# Designing a minibinder for the ribonuclease P protein

The target, the protein component of ribonuclease P from Gammaproteobacteria: MTNTVFPRQVRLLTAGDYRRVFDGADAKAQTKQILILARRNDLGFARLGLIVAKKHAKRAVDRNQIKRIVRESFRHHQTELENFDCVVLSRAGAKDLDKDQLRHMVDQLWTRLRTSHGHRPRSKKSR

The starting design, a 75-residue minibinder: DDDDLDELFESLASMPPEEAEKFMKPFAKVIAKESGNGGESEAEEAVKYYKKEFKKNGPDEKTAKEFIETILAFF

Predicted structure:
């Protein structure tokens, strides 16, 4: 049985899926360890693509831990992400973060991603 | 694991080189820009090299993987 926590429906799969995001991202958020790019879709739900370079994390166990933490964070924020197609790319150093550090970082990045694109209410002096 | 990207590699390898370039250029440009250490010229040369490799031998999954990892090295 497929993993119903992260089904194919919410994944970016093909070169076309990834290209859309790289070619016209609407929002970006990043740290020294993680880059998130996002582009709005017409699906009504968020999707996730993950790129963890072997050059930056040579052991499969390290790459799988990064992927697991990112997927779990995405699942918890999926409603808030609404209709973003997101590509998460790990940079050098991501494997050196412990689980809690990485999770906290990714959780914060989703929030930054939304504020980098969304409208921010402004204080009105005319009150 | 690496299997997460198998469909990316398969789709890239199953298209004509000109269509593959439509992925390769924006991917390379974004990564070089976001690296912050001026890898843009090297990324452009990598796109040129791998476009020629795809044209010469046809796209394949091994070459697609090598391209992606080459670009990610700038990161």
């Amino acid at each position: 049985m497929t993993n119903t926590v992260f089904p194919r429906q919410v994944r970016l799969l093909t070169a076309g899926d990834y290209r859309r995001v790289f070619d016209g991202a609407d929002a970006k958020a990043q740290t020294k360890q993680i880059l998130i790019l996002a582009r709005r879709n017409d699906l009504g739900f968020a999707r996730l693509g993950l790129i963890v370079a072997k050059k930056h994390a040579k052991r499969a166990v390290d790459r799988n831990q990064i992927k697991r933490i990112v997927r779990e964070s995405f699942r918890h924020h999926q409603t808030e992400l609404e209709n973003f197609d997101c590509v998460v790319l790990s940079r050098a150093g991501a494997k050196d973060l412990d689980k809690d550090q990485l999770r906290h970082m990714v959780d914060q990045l989703w929030t930054r991603l939304r504020t980098s694109h969304g409208h921010r209410p402004r204080s009105k002096k005319s009150r | 694991d690496d299997d997460d990207l198998d469909e990316l590699f398969e789709s890239l390898a199953s298209m004509p080189p000109e269509e593959a370039e439509k992925f390769m250029k924006p991917f390379a440009k974004v990564i070089a820009k976001e690296s912050g250490n001026g890898g843009e010229s090297e990324a452009e040369e990598a796109v040129k090299y791998y476009k020629k490799e795809f044209k010469k031998n046809g796209p394949d999954e091994k070459t697609a993987k090598e391209f992606i990892e080459t670009i990610l090295a700038f990161f």

The target's site combines nonpolar side chains (Ala15, Tyr18, Phe22, Leu35, Ile51, Leu89) with many basic ones, including Arg19, Lys28, Arg63, Lys67, Arg71 and Arg91. All structures and effects here are computed, and none has experimental confirmation. Each candidate carries replacements in the binder and is compared with the reference, the best design so far.

## 1. D4N/L5A/L8V

How does D4N/L5A/L8V affect recognition of the target? Predicted recognition suffers greatly.

In the reference, the binder's first helix bridges Asp4 to target Arg71, rests Leu5 on target Ile51, and sets Leu8 against target Ala15 and Tyr18. The candidate has no reliable placement. Removing a charge while shrinking both leucines probably undermines this helix's hold, though no single replacement can be blamed.

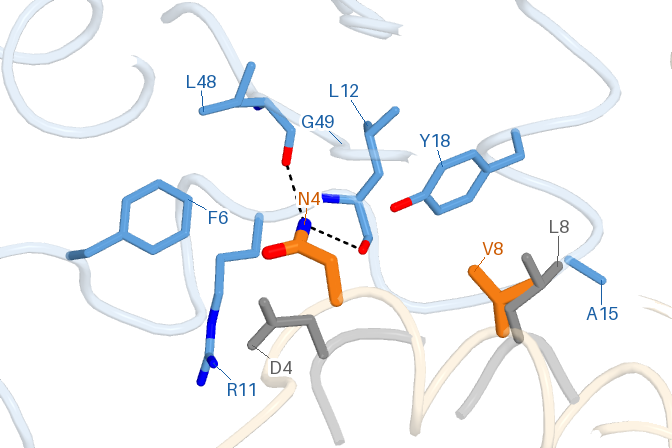
D4N and L8V near target Arg11, Ala15 and Tyr18, with old side chains gray, new ones orange and target residues blue. Only one of the repeated predictions is pictured each time, with dashes for its possible hydrogen bonds; a bond that most other predictions lack is treated as absent in the text.

## 2. D4E/L72F

Is it correct to say that D4E/L72F outperforms the reference? No; its predicted binding falls far short.

Binder Glu4 forms salt bridges with target Lys67 as well as Arg71. In the fourth helix, Phe72 keeps the leucine's contact with target Ile51 but trades Ala53 for Leu89. Binder Leu12 and Phe23 lose touch with target Ala15 and Phe22 respectively, so the bulky ring may be shifting the binder.

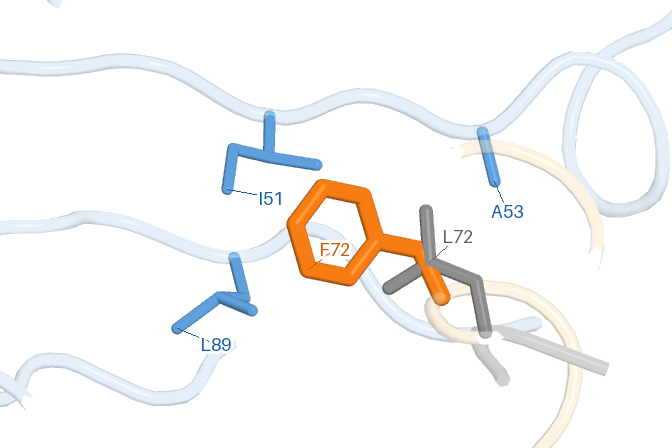
L72F beside target Ile51, Ala53 and Leu89.

## 3. V30F/L72F

Does V30F/L72F weaken or strengthen predicted binding? It weakens it sharply.

Binder Phe30 extends beyond target Phe22 to Leu35 and Leu37, while Phe72 adds target His56, Leu89 and Ser90. However, binder Glu34 loses its backbone hydrogen bond with target Arg91. More contact need not mean a better fit: these rings may crowd the interface.

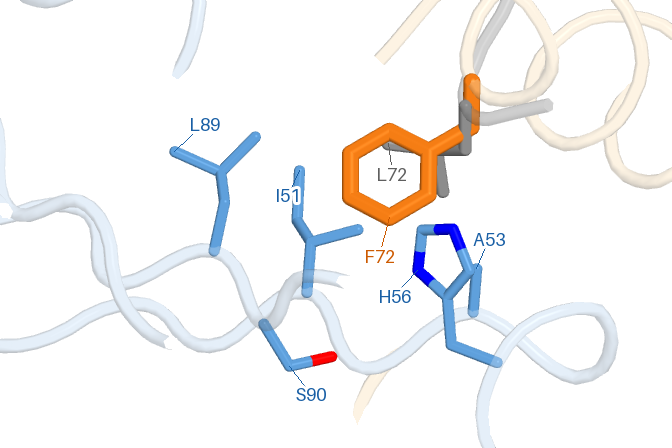
L72F among target Ile51, Ala53, His56, Leu89 and Ser90.

## 4. E7L/A73S

Which word suits the predicted binding of E7L/A73S, stronger or weaker? Stronger, and this candidate becomes the reference.

Binder Glu7 gives up a salt bridge with target Arg8, and the new leucine only grazes target Arg11 and Leu13. Ser73 keeps the alanine's contact with target Lys55 and adds a backbone hydrogen bond to it. That bond may help, but binder Glu69 loses one to target Lys54, so the contacts explain the gain only partly.

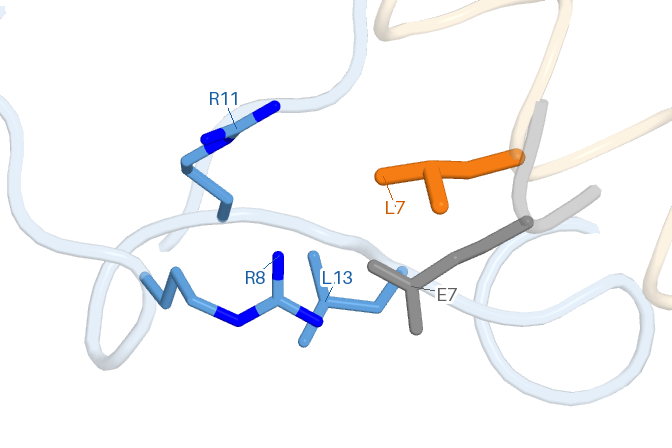
E7L near target Arg8, Arg11 and Leu13.

## 5. D4E/A13S/V30F

What does D4E/A13S/V30F do to recognition? Modelled recognition suffers badly.

Binder Glu4 pairs with target Lys67 and Arg71, where aspartate paired with Arg11 and Arg71. Binder position 13 makes no lasting contact either way. Phe30 again spreads onto target Leu35 and Leu37, and binder Met15 leaves target Ala15. Both D4E and V30F have appeared in earlier setbacks, so either could be responsible.

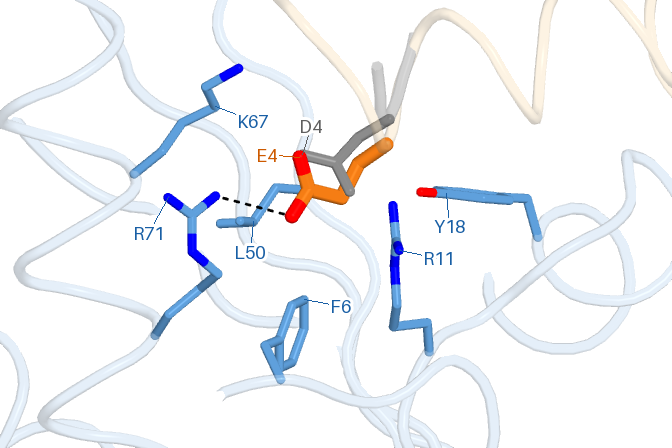
D4E among target Phe6, Arg11, Leu50, Lys67 and Arg71.

## 6. D2M/F27L

Does D2M/F27L outperform the reference? No; it is predicted to underperform.

Binder Asp2, in the opening loop, has a salt bridge with target Arg63, whereas methionine finds no stable partner. Leu27 still meets target Phe22, but without the aromatic ring. The lost charge or the smaller side chain could account for the decline.

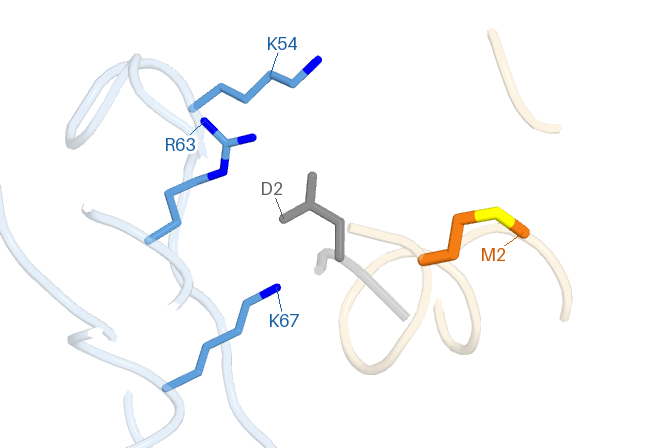
D2M near target Lys54, Arg63 and Lys67.

## 7. V30F/K65R/F75L

Does V30F/K65R/F75L weaken or strengthen binding? It greatly weakens predicted binding.

The binder's terminal Phe75 lies against target Leu35, His56, Leu89 and Arg91, and leucine retains only Arg91. Binder Arg65, like the lysine before it, sits near the similarly charged target Lys54. Phe30 again reaches target Leu35 and Leu37, and binder Glu34 again loses its bond to target Arg91. Every candidate with V30F falls steeply, suggesting that the position has little room.

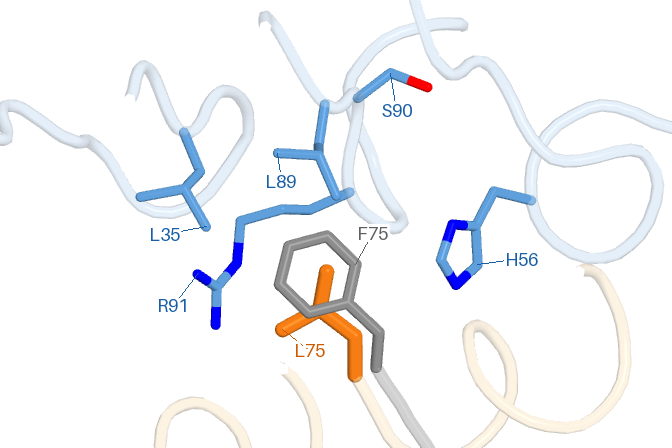
F75L beside target Leu35, His56, Leu89 and Arg91.

## 8. L8P/F75Y

Is L8P/F75Y expected to bind more strongly or more weakly? Much more weakly.

Binder Tyr75 preserves the phenylalanine's contacts and adds a hydrogen bond to target Arg91. Pro8 still touches target Ala15 and Tyr18, but proline lacks the amide hydrogen that a helix needs. Distortion of the first helix is a likely cause, since binder Asp4 loses target Leu50 and Arg71, and Leu5 loses target Ile51.

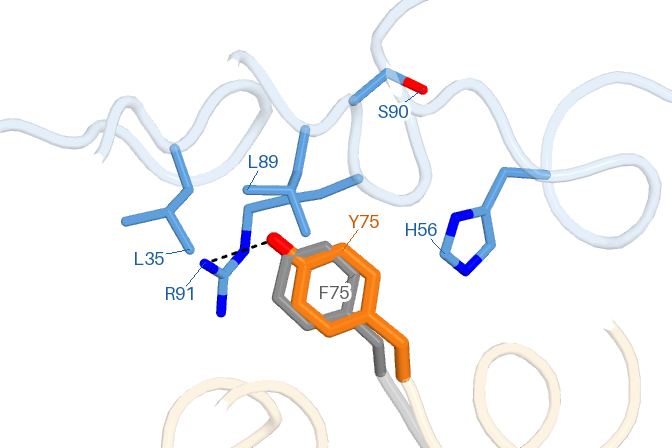
F75Y beside target Leu35, His56, Leu89 and Arg91.

## 9. L8M/S73A

How does recognition respond to L8M/S73A? In the prediction, it suffers.

Binder Met8 covers target Ala15 and Tyr18 as leucine does. Returning position 73 to alanine removes the hydrogen bond with target Lys55 and leaves only a faint contact. This supports a role for Ser73, although methionine may share the cost.

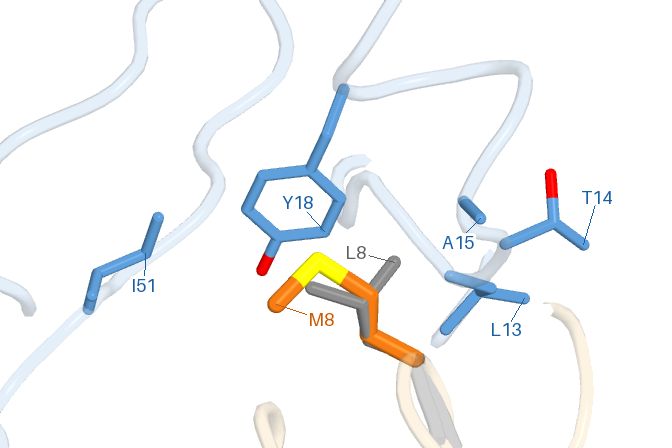
L8M near target Leu13, Thr14, Ala15, Tyr18 and Ile51.

## 10. F27T/E34Q

Is it fair to say that F27T/E34Q beats the reference? No; its computed binding is far poorer.

In the reference's second helix, Phe27 rests on target Phe22, while Glu34 forms a salt bridge with target Lys28 and hydrogen bonds with Gln30 and Arg91. Threonine offers little nonpolar surface, and glutamine has no charge. The candidate cannot be placed with confidence, plausibly because both ends of this contact strip weaken together.

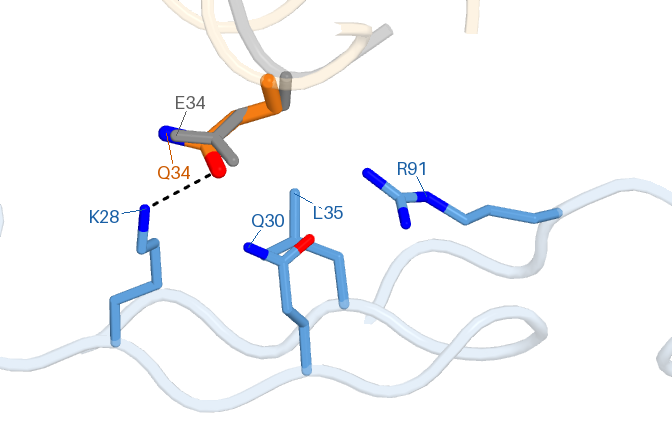
E34Q near target Lys28, Gln30, Leu35 and Arg91.

## 11. D1E/I31V/F75M

Does D1E/I31V/F75M strengthen or weaken predicted binding? It weakens it.

Binder Glu1 fails to keep the aspartate's backbone hydrogen bonds with target Asn64 and Lys67, and neighbouring Asp2 loses its bridge to target Arg63. Val31, like isoleucine, only brushes target Leu89. Met75 keeps the phenylalanine's partners except target His56. The loosened acidic loop is one plausible source of the loss.

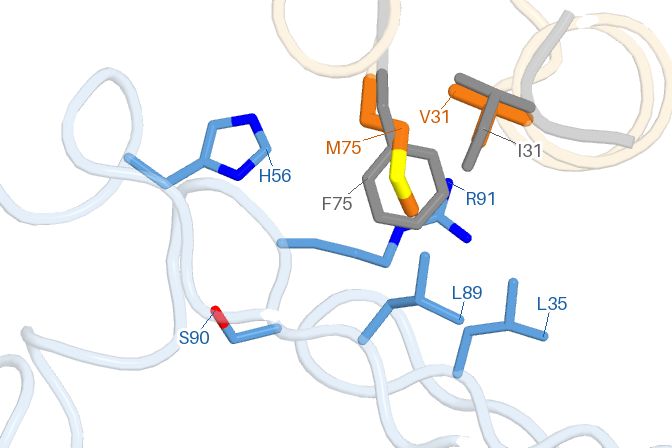
F75M and I31V near target Leu35, His56, Leu89 and Arg91.

## 12. L8H/E34K

Stronger or weaker: which describes L8H/E34K? Far weaker, by prediction.

Histidine brings a polar ring to where binder Leu8 meets target Ala15 and Tyr18. Lysine reverses the charge with which binder Glu34 attracts target Lys28. No dependable arrangement of the complex emerges, and either mismatch could be the reason.

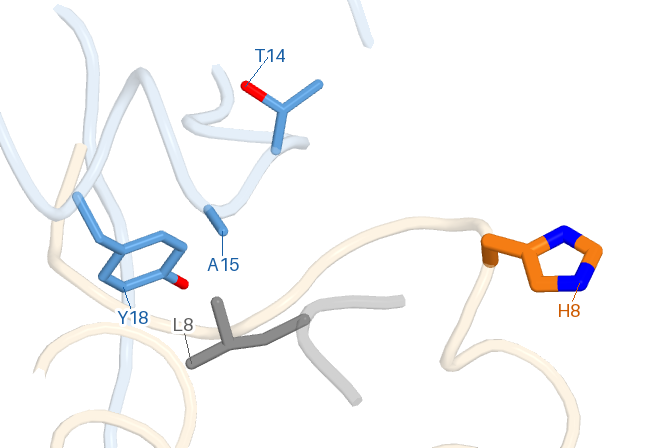
L8H beside target Thr14, Ala15 and Tyr18, with the candidate overlaid on the reference's pose.

## 13. L8M/P26A/F75L

What effect does L8M/P26A/F75L have on recognition? Predicted recognition looks essentially the same, and the reference stays.

Binder Met8 keeps target Ala15 and Tyr18, adding Thr14 and a backbone hydrogen bond with Leu13. Ala26 only skims target Phe22 and Asp23, against which proline sits firmly. Leu75 loses target His56 but this time holds Leu35, Leu89 and Arg91. Methionine at 8 and leucine at 75 thus seem tolerable here, which casts further suspicion on S73A and V30F in their earlier combinations.

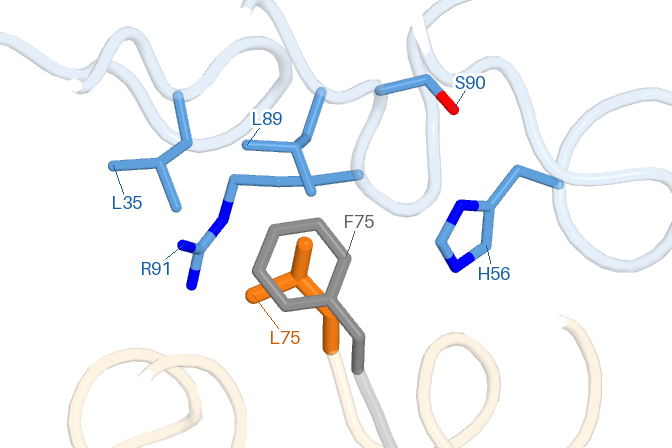
F75L among target Leu35, His56, Leu89, Ser90 and Arg91.

## 14. D4E/P26S/K51I

Is it correct to say that D4E/P26S/K51I outperforms the reference? Yes; it is predicted to bind better and becomes the new reference.

Binder Glu4 exchanges the aspartate's bridge to target Arg11 for one to Lys67, keeping Arg71 and Leu50. Ser26 leaves target Phe22, meets Arg19 and hydrogen bonds to Asp23, which proline's side chain cannot do. Binder position 51, in the third helix, stays off the interface. Because D4E also appears in steep declines, its effect probably depends on its companions. The serine's bond is an attractive explanation, but it is not tested alone.

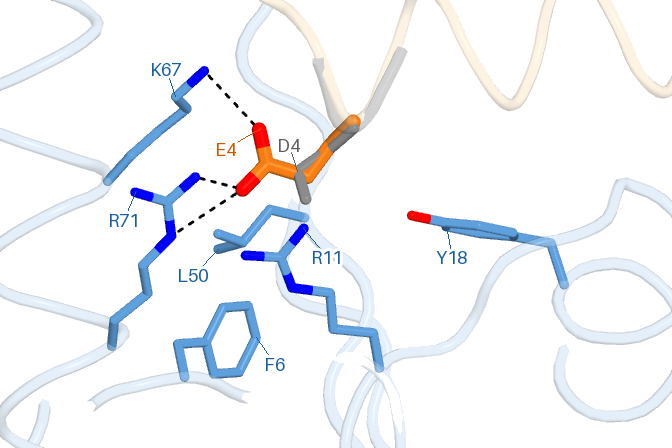
D4E near target Arg11, Leu50, Lys67 and Arg71.

## 15. D3G/E19L/L72V

Does D3G/E19L/L72V weaken or strengthen binding? Modelled binding weakens.

Binder Asp3 and Glu19 form salt bridges with target Lys67 and Arg19 respectively, and neither replacement keeps a lasting contact. Binder Asp2 loses its bridges too. The shorter Val72 leaves target Ile51 for Lys55 and His56, while keeping Ala53. Stripping acids from such a basic site probably contributes.

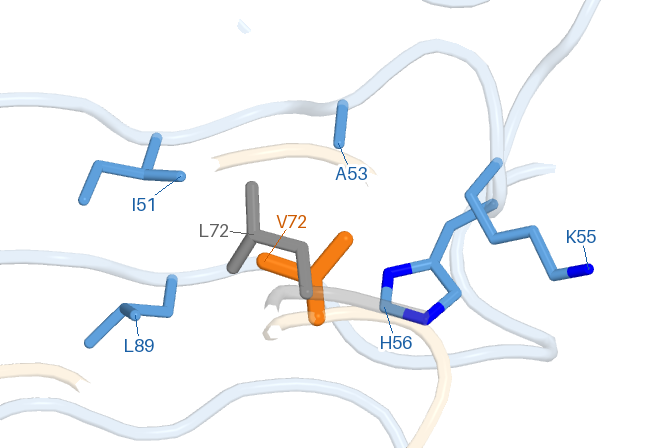
L72V among target Ile51, Ala53, Lys55, His56 and Leu89.

## 16. K22R/L72F

Is predicted binding stronger or weaker with K22R/L72F? Weaker.

Binder Arg22 touches target Arg19 as lysine does, but now brings their positive charges close together. Phe72 adds target His56 and Leu89 to the leucine's Ile51 and Ala53. Repulsion may play a part, and once more the ring's wider reach comes without a gain.

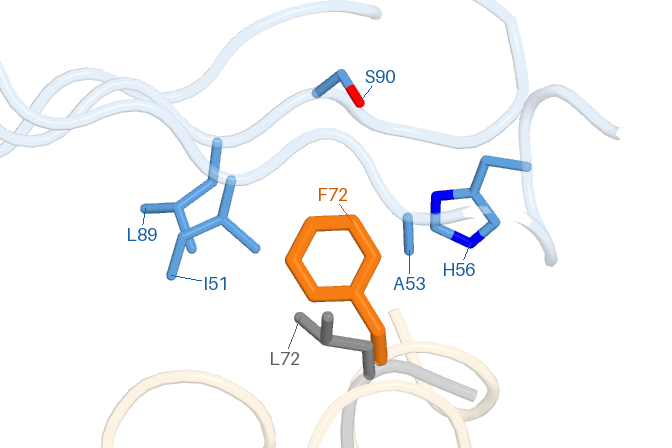
L72F beside target Ile51, Ala53, His56, Leu89 and Ser90.

## What the target wants

The best design is candidate 14, which carries D4E/E7L/P26S/K51I/A73S relative to the start and has a confidently predicted interface: DDDELDLLFESLASMPPEEAEKFMKSFAKVIAKESGNGGESEAEEAVKYYIKEFKKNGPDEKTAKEFIETILSFF

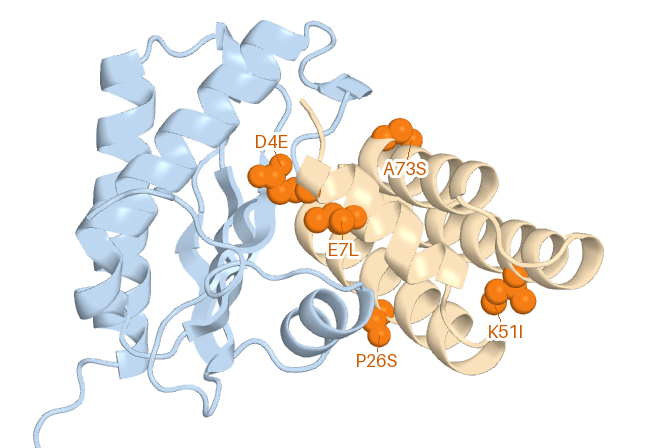
The final complex, with the target pale blue, the binder pale orange and side chains that differ from the start as orange spheres.

The predictions favor acids facing the target's basic residues: binder Asp2, Asp3 and Glu4 toward target Arg63, Lys67 and Arg71, binder Glu19 toward target Arg19, and binder Glu34 toward target Lys28. Binder Asp1 adds a backbone hydrogen bond to target Lys67.

They also favor nonpolar side chains of fitting size. Binder Leu5 and Leu72 meet target Ile51, and Leu8 covers target Ala15 and Tyr18. Binder Phe23, Phe27 and Val30 gather around target Phe22, while Phe75 lies on target Leu35 and Leu89. Methionine at 8 and leucine at 75 are tolerated in one combination. Serine appears to suit binder positions 26 and 73, beside target Asp23 and Lys55.

Since replacements always come in groups, individual verdicts remain inferences. With that caution, the predictions argue against phenylalanine at binder positions 30 and 72, valine at 72, and proline, histidine or valine at 8. They also discourage more positive charge near target Arg19 and the removal or reversal of the acids at binder positions 2 to 4, 19 and 34.